Scientist: The target is a cupin type-2 domain-containing protein from Actinomycetes.

Target sequence: MDIRRLEHENLTRAYGLDMKLLYPWDGMTAPFRGAWCVLRPGDASVAHAHHEHEIFIGMSGRAAVVAGGRRHEFAAGDIVFLRPGIEHHLFNDPRHGEDFAYYAIWWDQAMSAEFVAHETGEAGPA

Starting minibinder: DDDDEDDDEKLIEALKIILKLARNNPKEAKKYLEKVLKDGKYSKRVLKFIQYIAKEIIEFFENQ

A model of the two together, with the target as the first chain:
Amino acid sequence: MDIRRLEHENLTRAYGLDMKLLYPWDGMTAPFRGAWCVLRPGDASVAHAHHEHEIFIGMSGRAAVVAGGRRHEFAAGDIVFLRPGIEHHLFNDPRHGEDFAYYAIWWDQAMSAEFVAHETGEAGPA
Amino acid sequence: DDDDEDDDEKLIEALKIILKLARNNPKEAKKYLEKVLKDGKYSKRVLKFIQYIAKEIIEFFENQ
């Protein structure tokens, strides 16, 4: 049994926010990677672009996502999908007065191919 | 590639539904997840996404 608890404390500061890498777990094969992320009031994540597809899943609180030159509300209950190459960052306006917590899940073709190979029993060297 | 985009769109739509259900009624979200995991329209890759991510979403709201 593997128990993970999603907390707002005991996280690692990176990229302008607090986070914890979650996926994959030891012994888990998955076609994606993922992290639990928290933006404190006033935090702005580092703007970047990357080749992976990414989704953000809003779990509690509210923030904004800035992507493709446009700002959008992003709150608990929302899912944001970012296609490869889209520059983006998140901002939690300090007037919200609470943390914004979300999952970030990302994947690419190599991760998908590795997963398919594992599922067909071809996970070792030929 | 059209098949990969259809796959990703199906994933996102399923997660949107699960997230909305879980926030309101985690038991309903669990029932929906069971149906999704047996639905033949999802690839094995998408089912793996849903299996792990939806469980985490549902468990988060069950513990609120």

Colleague: All structures and binding outcomes here are computer predictions, not measurements.

Scientist: What happens when the binder gets Leu15Phe, Phe49Arg and Tyr52Phe?

Colleague: Predicted affinity decreases sharply. Phe49, on binder helix 3, lies against the target's hydrophobic Pro31, Phe32, Ile105 and Trp107, while Tyr52 meets target Met28 and Leu15 grazes nearby isoleucines. The mutant cannot be placed reliably, so no single mutation can be blamed.

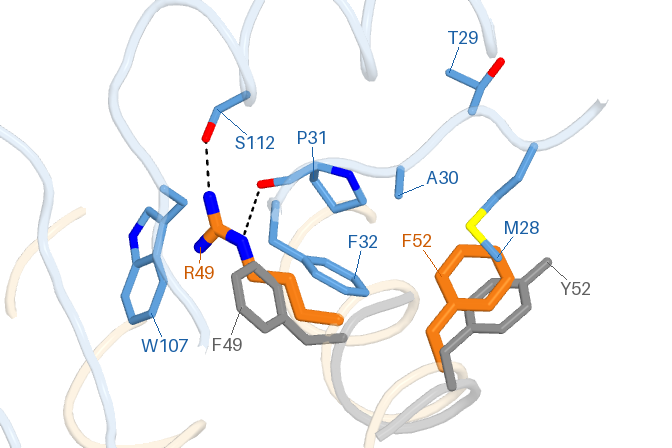
Phe49Arg and Tyr52Phe near target Met28, Pro31 and Phe32, with old side chains gray, new ones orange and target residues blue. The close-ups each come from a single predicted structure, whose polar contacts are dashed; the discussion ignores those that don't recur across predictions.

Scientist: What about Leu19Arg, on helix 1?

Colleague: It is a poorer predicted binder. Leucine rests on target Ile57, Gly77 and Ile79. Arginine hydrogen-bonds to the Gly77 backbone but leaves target Ile57, and neighboring contacts loosen, suggesting that this patch prefers a nonpolar side chain.

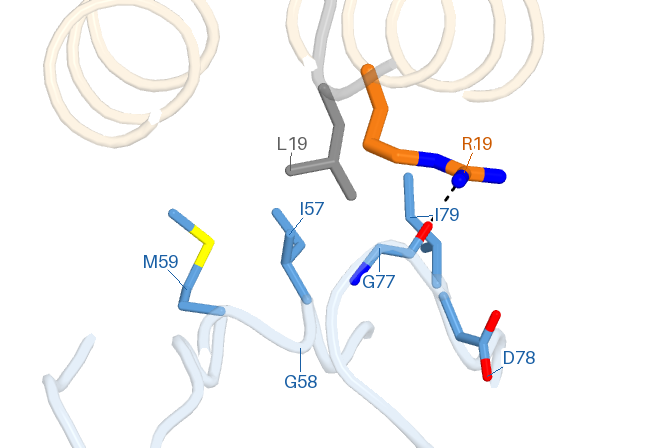
Leu19Arg beside target Ile57, Gly77 and Ile79.

Scientist: And Arg23Trp, one turn along?

Colleague: That is predicted to be damaging. Arginine lies against target Ala76 and Gly77. A rigid indole may fit badly there, but the mutant has no dependable pose to confirm it.

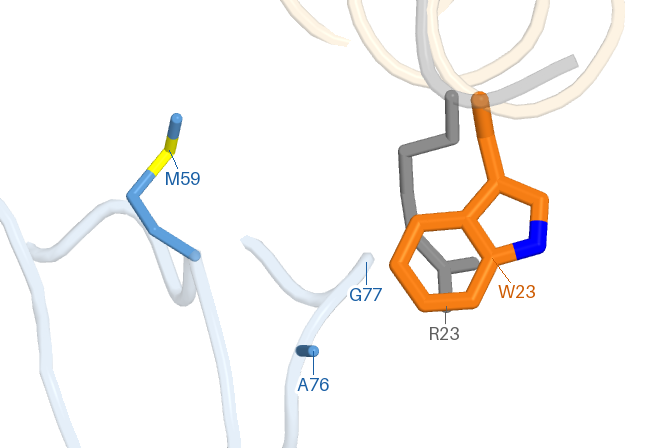
Arg23Trp near target Ala76 and Gly77.

Scientist: How does Phe60Tyr fare, on helix 3?

Colleague: Predicted affinity increases greatly, and this becomes the baseline. The ring keeps its contacts with target Trp36 and Met59, reaches Leu6 and gains a hydrogen bond to Ser60. The hydroxyl seems to add a polar anchor without sacrificing aromatic packing.

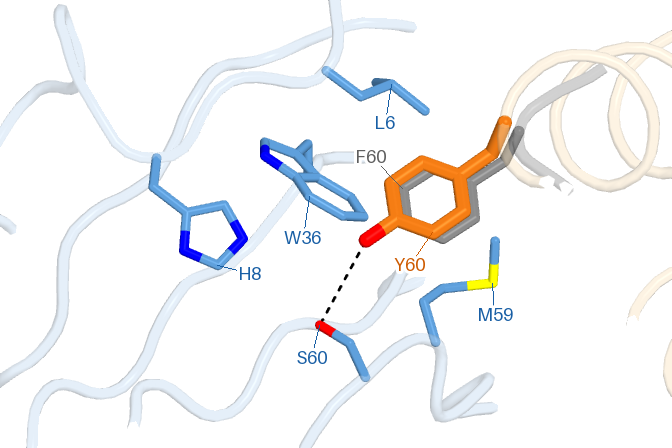
Phe60Tyr among target Leu6, Trp36, Met59 and Ser60.

Scientist: And its neighbor, Phe61Tyr?

Colleague: It is a better predicted binder and is carried forward. Either ring leans on target Met59, but tyrosine also hydrogen-bonds to that residue's backbone, which probably explains the gain.

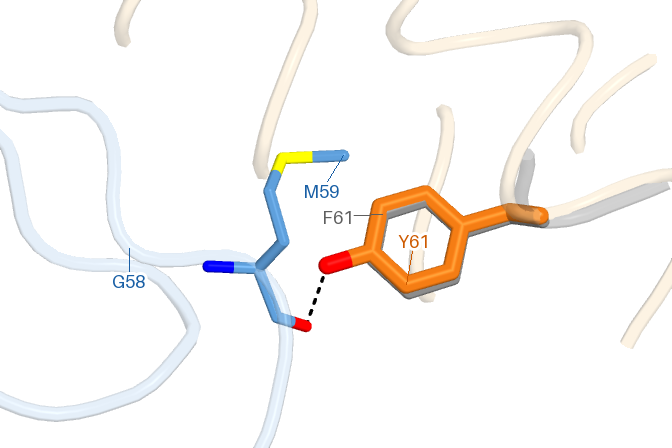
Phe61Tyr beside target Gly58 and Met59.

Scientist: What do Asp8Asn, Arg45Leu and Tyr52Leu do together?

Colleague: They are predicted to be advantageous, and all join the baseline. Binder residue 8 moves from target Trp107 to Phe81, and residue 45 keeps target Pro31 and Ser112 but leaves Phe115. Residue 52 trades target Trp25 and Met28 for Ala30 and Phe32. Binder Glu56 also gains a salt bridge to target Arg4 while losing a hydrogen bond to Tyr103. Leucines may suit the nonpolar loop around target Pro31, though no mutation can be credited alone.

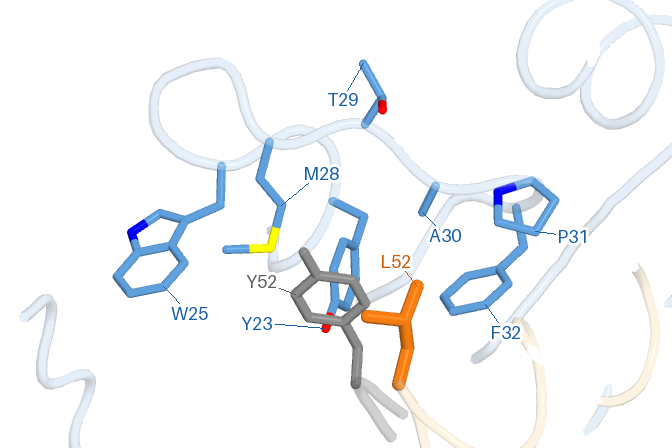
Tyr52Leu near target Trp25, Met28, Ala30 and Phe32.

Scientist: How about Lys16Asp, Phe49Arg and Glu56Met?

Colleague: The set is predicted to be tolerated, with no gain, so the baseline stays. Asp16 mostly withdraws from target Ile79, and Met56 gives up the salt bridge to target Arg4. Arg49 preserves phenylalanine's contacts with target Pro31, Phe32 and Trp107, adding hydrogen bonds to Ser112 and the Pro31 backbone. In this setting, its long stem apparently stands in for the ring.

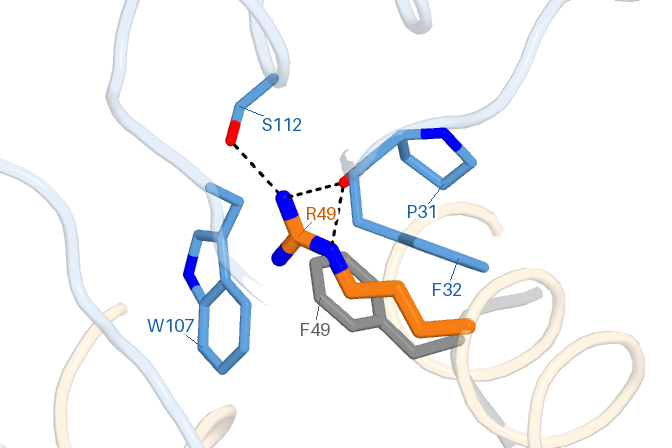
Phe49Arg among target Pro31, Phe32, Trp107 and Ser112.

Scientist: And Leu45Tyr, Phe49Asp and Glu56Val?

Colleague: That mutant is a far poorer predicted binder. Tyr45 leaves target Pro31 and Ser112 for Val116, Asp49 retains only target Phe32, and Val56 touches target Tyr103 without glutamate's polar bonds. A short, charged residue on the hydrophobic patch is a plausible cause, but it is not isolated.

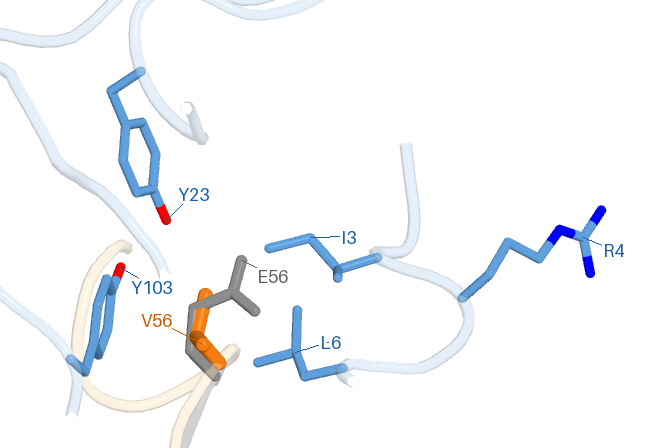
Glu56Val near target Arg4, Tyr23 and Tyr103.

Scientist: What comes of Leu15Ile, Tyr60Phe and Tyr61Met?

Colleague: Predicted affinity decreases. Ile15 sits more snugly against target Ile57 and Ile79, but the tyrosines' hydrogen bonds to target Ser60 and Met59 disappear, and Met61 only brushes target Met59. Those losses seem to outweigh the added packing.

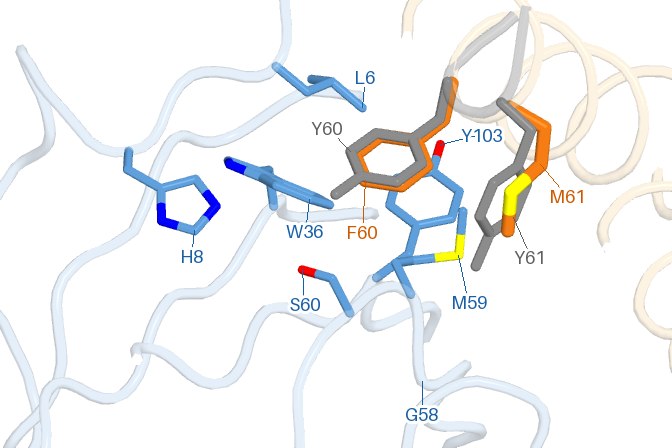
Tyr60Phe and Tyr61Met beside target Trp36, Met59 and Ser60.

Scientist: What about Leu15Arg, Lys16Thr and Glu56Ala?

Colleague: They are predicted to be very damaging, and no trustworthy pose emerges. Arginine could bring charge close to the target isoleucines that Leu15 skims, threonine may lose lysine's contact with target Ile79, and alanine cannot form a salt bridge with target Arg4. These explanations remain conjecture.

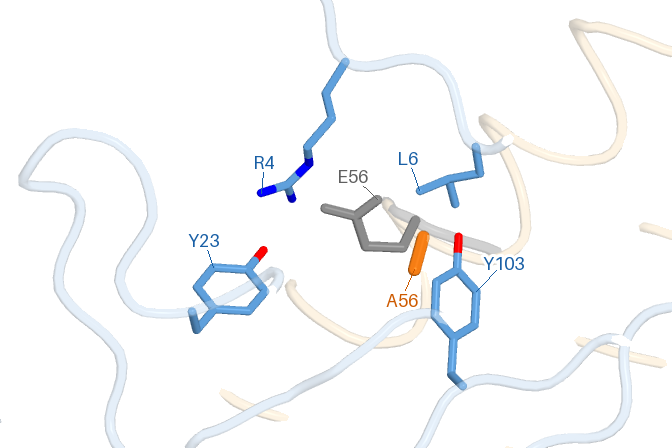
Glu56Ala, overlaid on the baseline's pose, near target Arg4, Tyr23 and Tyr103.

Scientist: And Phe49Trp by itself?

Colleague: Predicted affinity decreases steeply. Tryptophan meets target Pro31, Phe32 and Trp107 just as phenylalanine does, but binder Leu45 shifts from target Ser112 to Phe115, and binder Lys48 loses target Pro31. The larger ring may displace its neighbors, although the contacts hardly explain so large a drop.

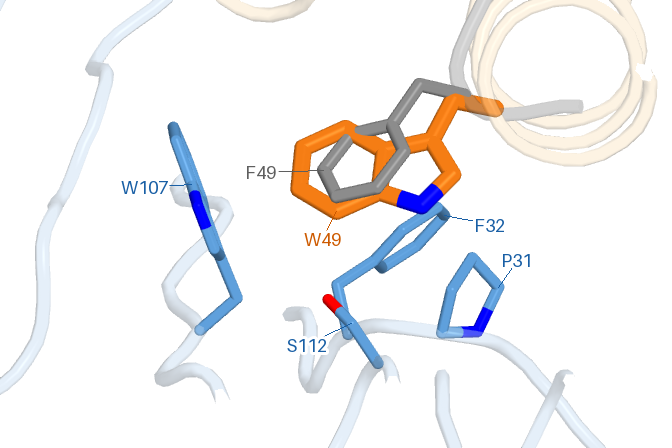
Phe49Trp among target Pro31, Phe32 and Trp107.

Scientist: How do Glu5Asp, Leu52Tyr and Tyr60Phe fare?

Colleague: Predicted affinity is about level, and they are not kept. Residue 5, previously without a steady partner, forms a salt bridge with target Arg83, and Tyr52 adds target Pro31 to Ala30 and Phe32. These gains may offset Phe60's missing hydrogen bond to target Ser60.

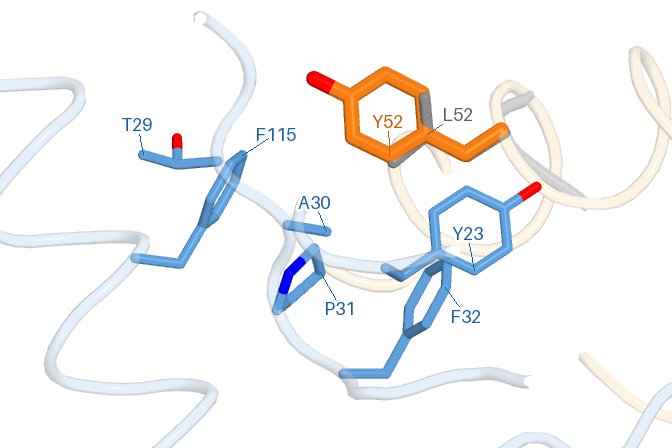
Leu52Tyr beside target Ala30, Pro31 and Phe32.

Scientist: What happens with Leu19Pro, Leu45Met and Phe49Tyr?

Colleague: This is a much poorer predicted binder, and its pose shifts. Pro19 loses target Gly77 and Ile79, Met45 finds no lasting contact, and Tyr49 loses target Trp107. Proline lacks the backbone NH that supports a helix, so it may distort helix 1, though the other mutations could contribute.

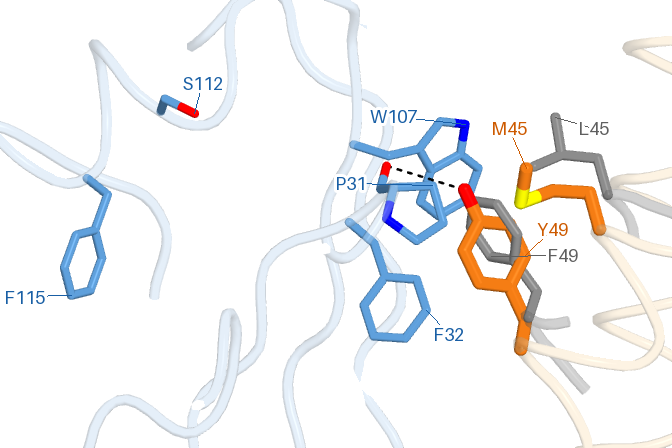
Phe49Tyr and Leu45Met near target Pro31, Trp107 and Ser112.

Scientist: What does Glu56Met do alone?

Colleague: It is predicted to be tolerated, leaving the baseline unchanged. The salt bridge to target Arg4 and hydrogen bond to Tyr23 go, but methionine nestles against target Tyr23 and Tyr103 and keeps the backbone hydrogen bond to the latter. Nonpolar contact can apparently replace the polar bonds.

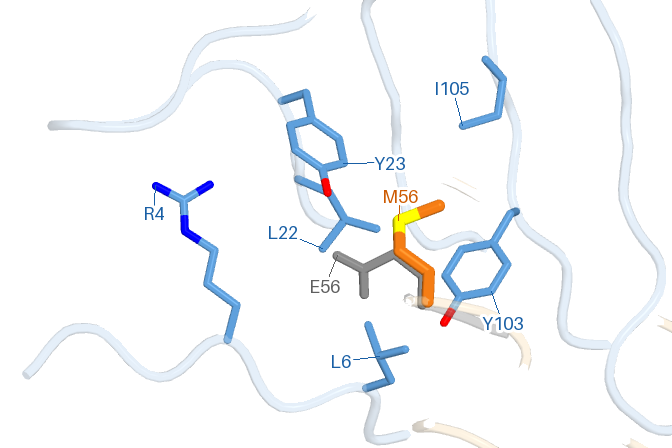
Glu56Met among target Arg4, Tyr23 and Tyr103.

Scientist: And Lys16Asp alone?

Colleague: Predicted affinity hardly moves, so lysine stays. Aspartate only skims target Ile79 and Gly77, while binder Lys20 gains a hydrogen bond to the target's Gly77 backbone. Lys16's closer contact with target Ile79 looks dispensable.

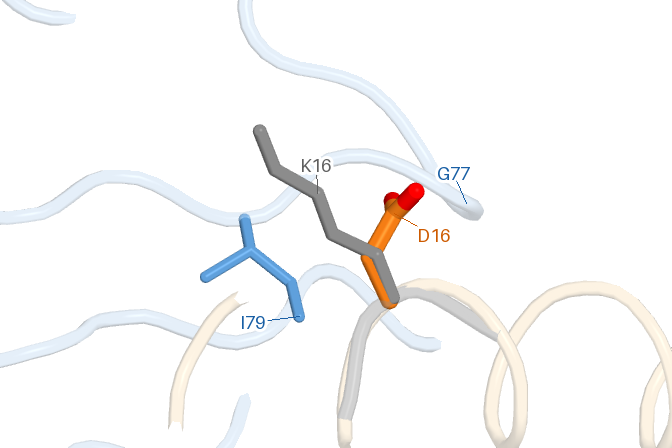
Lys16Asp near target Gly77 and Ile79.

Scientist: What about Gln51Glu, on helix 3?

Colleague: It is predicted to be neutral and is not adopted. Neither side chain steadily engages the target, which likely explains why the added charge matters little.

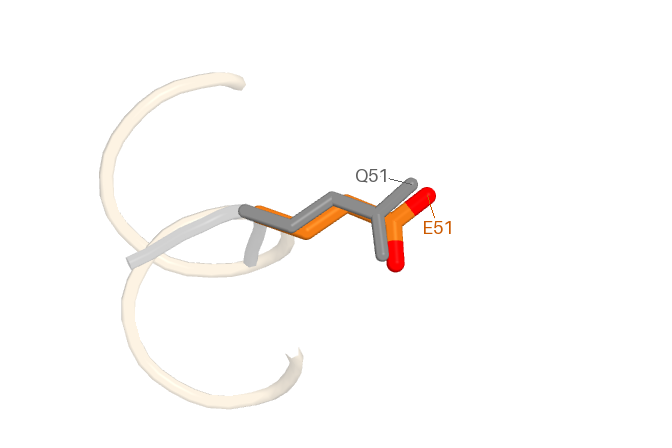
Gln51Glu, with no target residue near enough to draw.

Scientist: And Arg23Met, Phe49Gln and Leu52Glu?

Colleague: Predicted affinity decreases. Met23 holds arginine's contacts with target Ala76 and Gly77, but Gln49 loses target Pro31 and Trp107. Glu52 keeps target Phe32, swaps Ala30 for Met28 and adds a backbone hydrogen bond to Tyr23. The polar pair probably covers this hydrophobic loop less well.

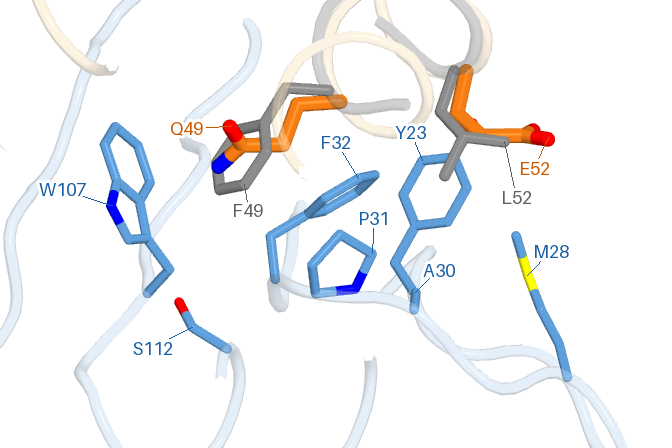
Leu52Glu and Phe49Gln near target Tyr23, Met28, Pro31 and Phe32.

Scientist: Which design is best overall?

Colleague: The baseline carrying Asp8Asn, Arg45Leu, Tyr52Leu, Phe60Tyr and Phe61Tyr. It is a far better predicted binder than the start, with a confidently modelled interface.

Its sequence: DDDDEDDNEKLIEALKIILKLARNNPKEAKKYLEKVLKDGKYSKLVLKFIQLIAKEIIEYYENQ

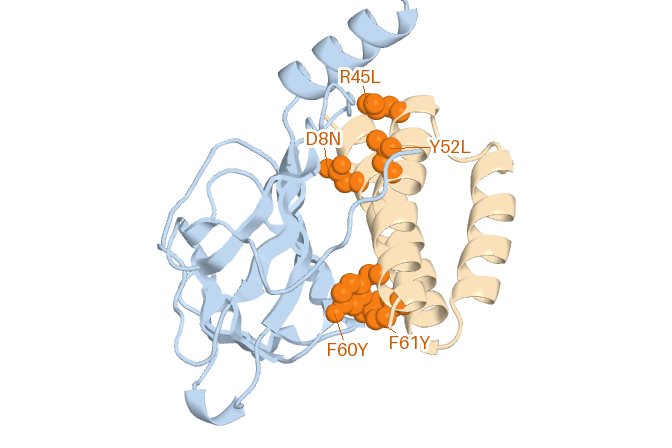
The final complex, with the target pale blue, the binder pale orange and side chains that differ from the start as orange spheres.

Scientist: So what does this target want from a binder?

Colleague: The predictions favor a hydrophobic face on helices 1 and 3, supplemented by hydrogen bonds. On helix 1, Ile12 and Leu19 cover target Ile55, Ile57, Ile79 and Phe81, with Arg23 against target Ala76 and Gly77. On helix 3, Leu45, Phe49, Leu52 and Ile53 gather around target Pro31 and Phe32. The clearest gains come from tyrosines at binder positions 60 and 61, which combine ring packing with hydrogen bonds to target Ser60 and the Met59 backbone.

Binder position 49 favors phenylalanine, although arginine is tolerated in one combination. Position 56 accepts the long side chains of glutamate or methionine, and positions 16 and 51 tolerate acidic residues. The predictions argue against tryptophan at 23 or 49 and arginine at 19. With less certainty, because they appear only in combinations, they also disfavor proline at 19, aspartate, glutamine or tyrosine at 49, and short side chains at 56.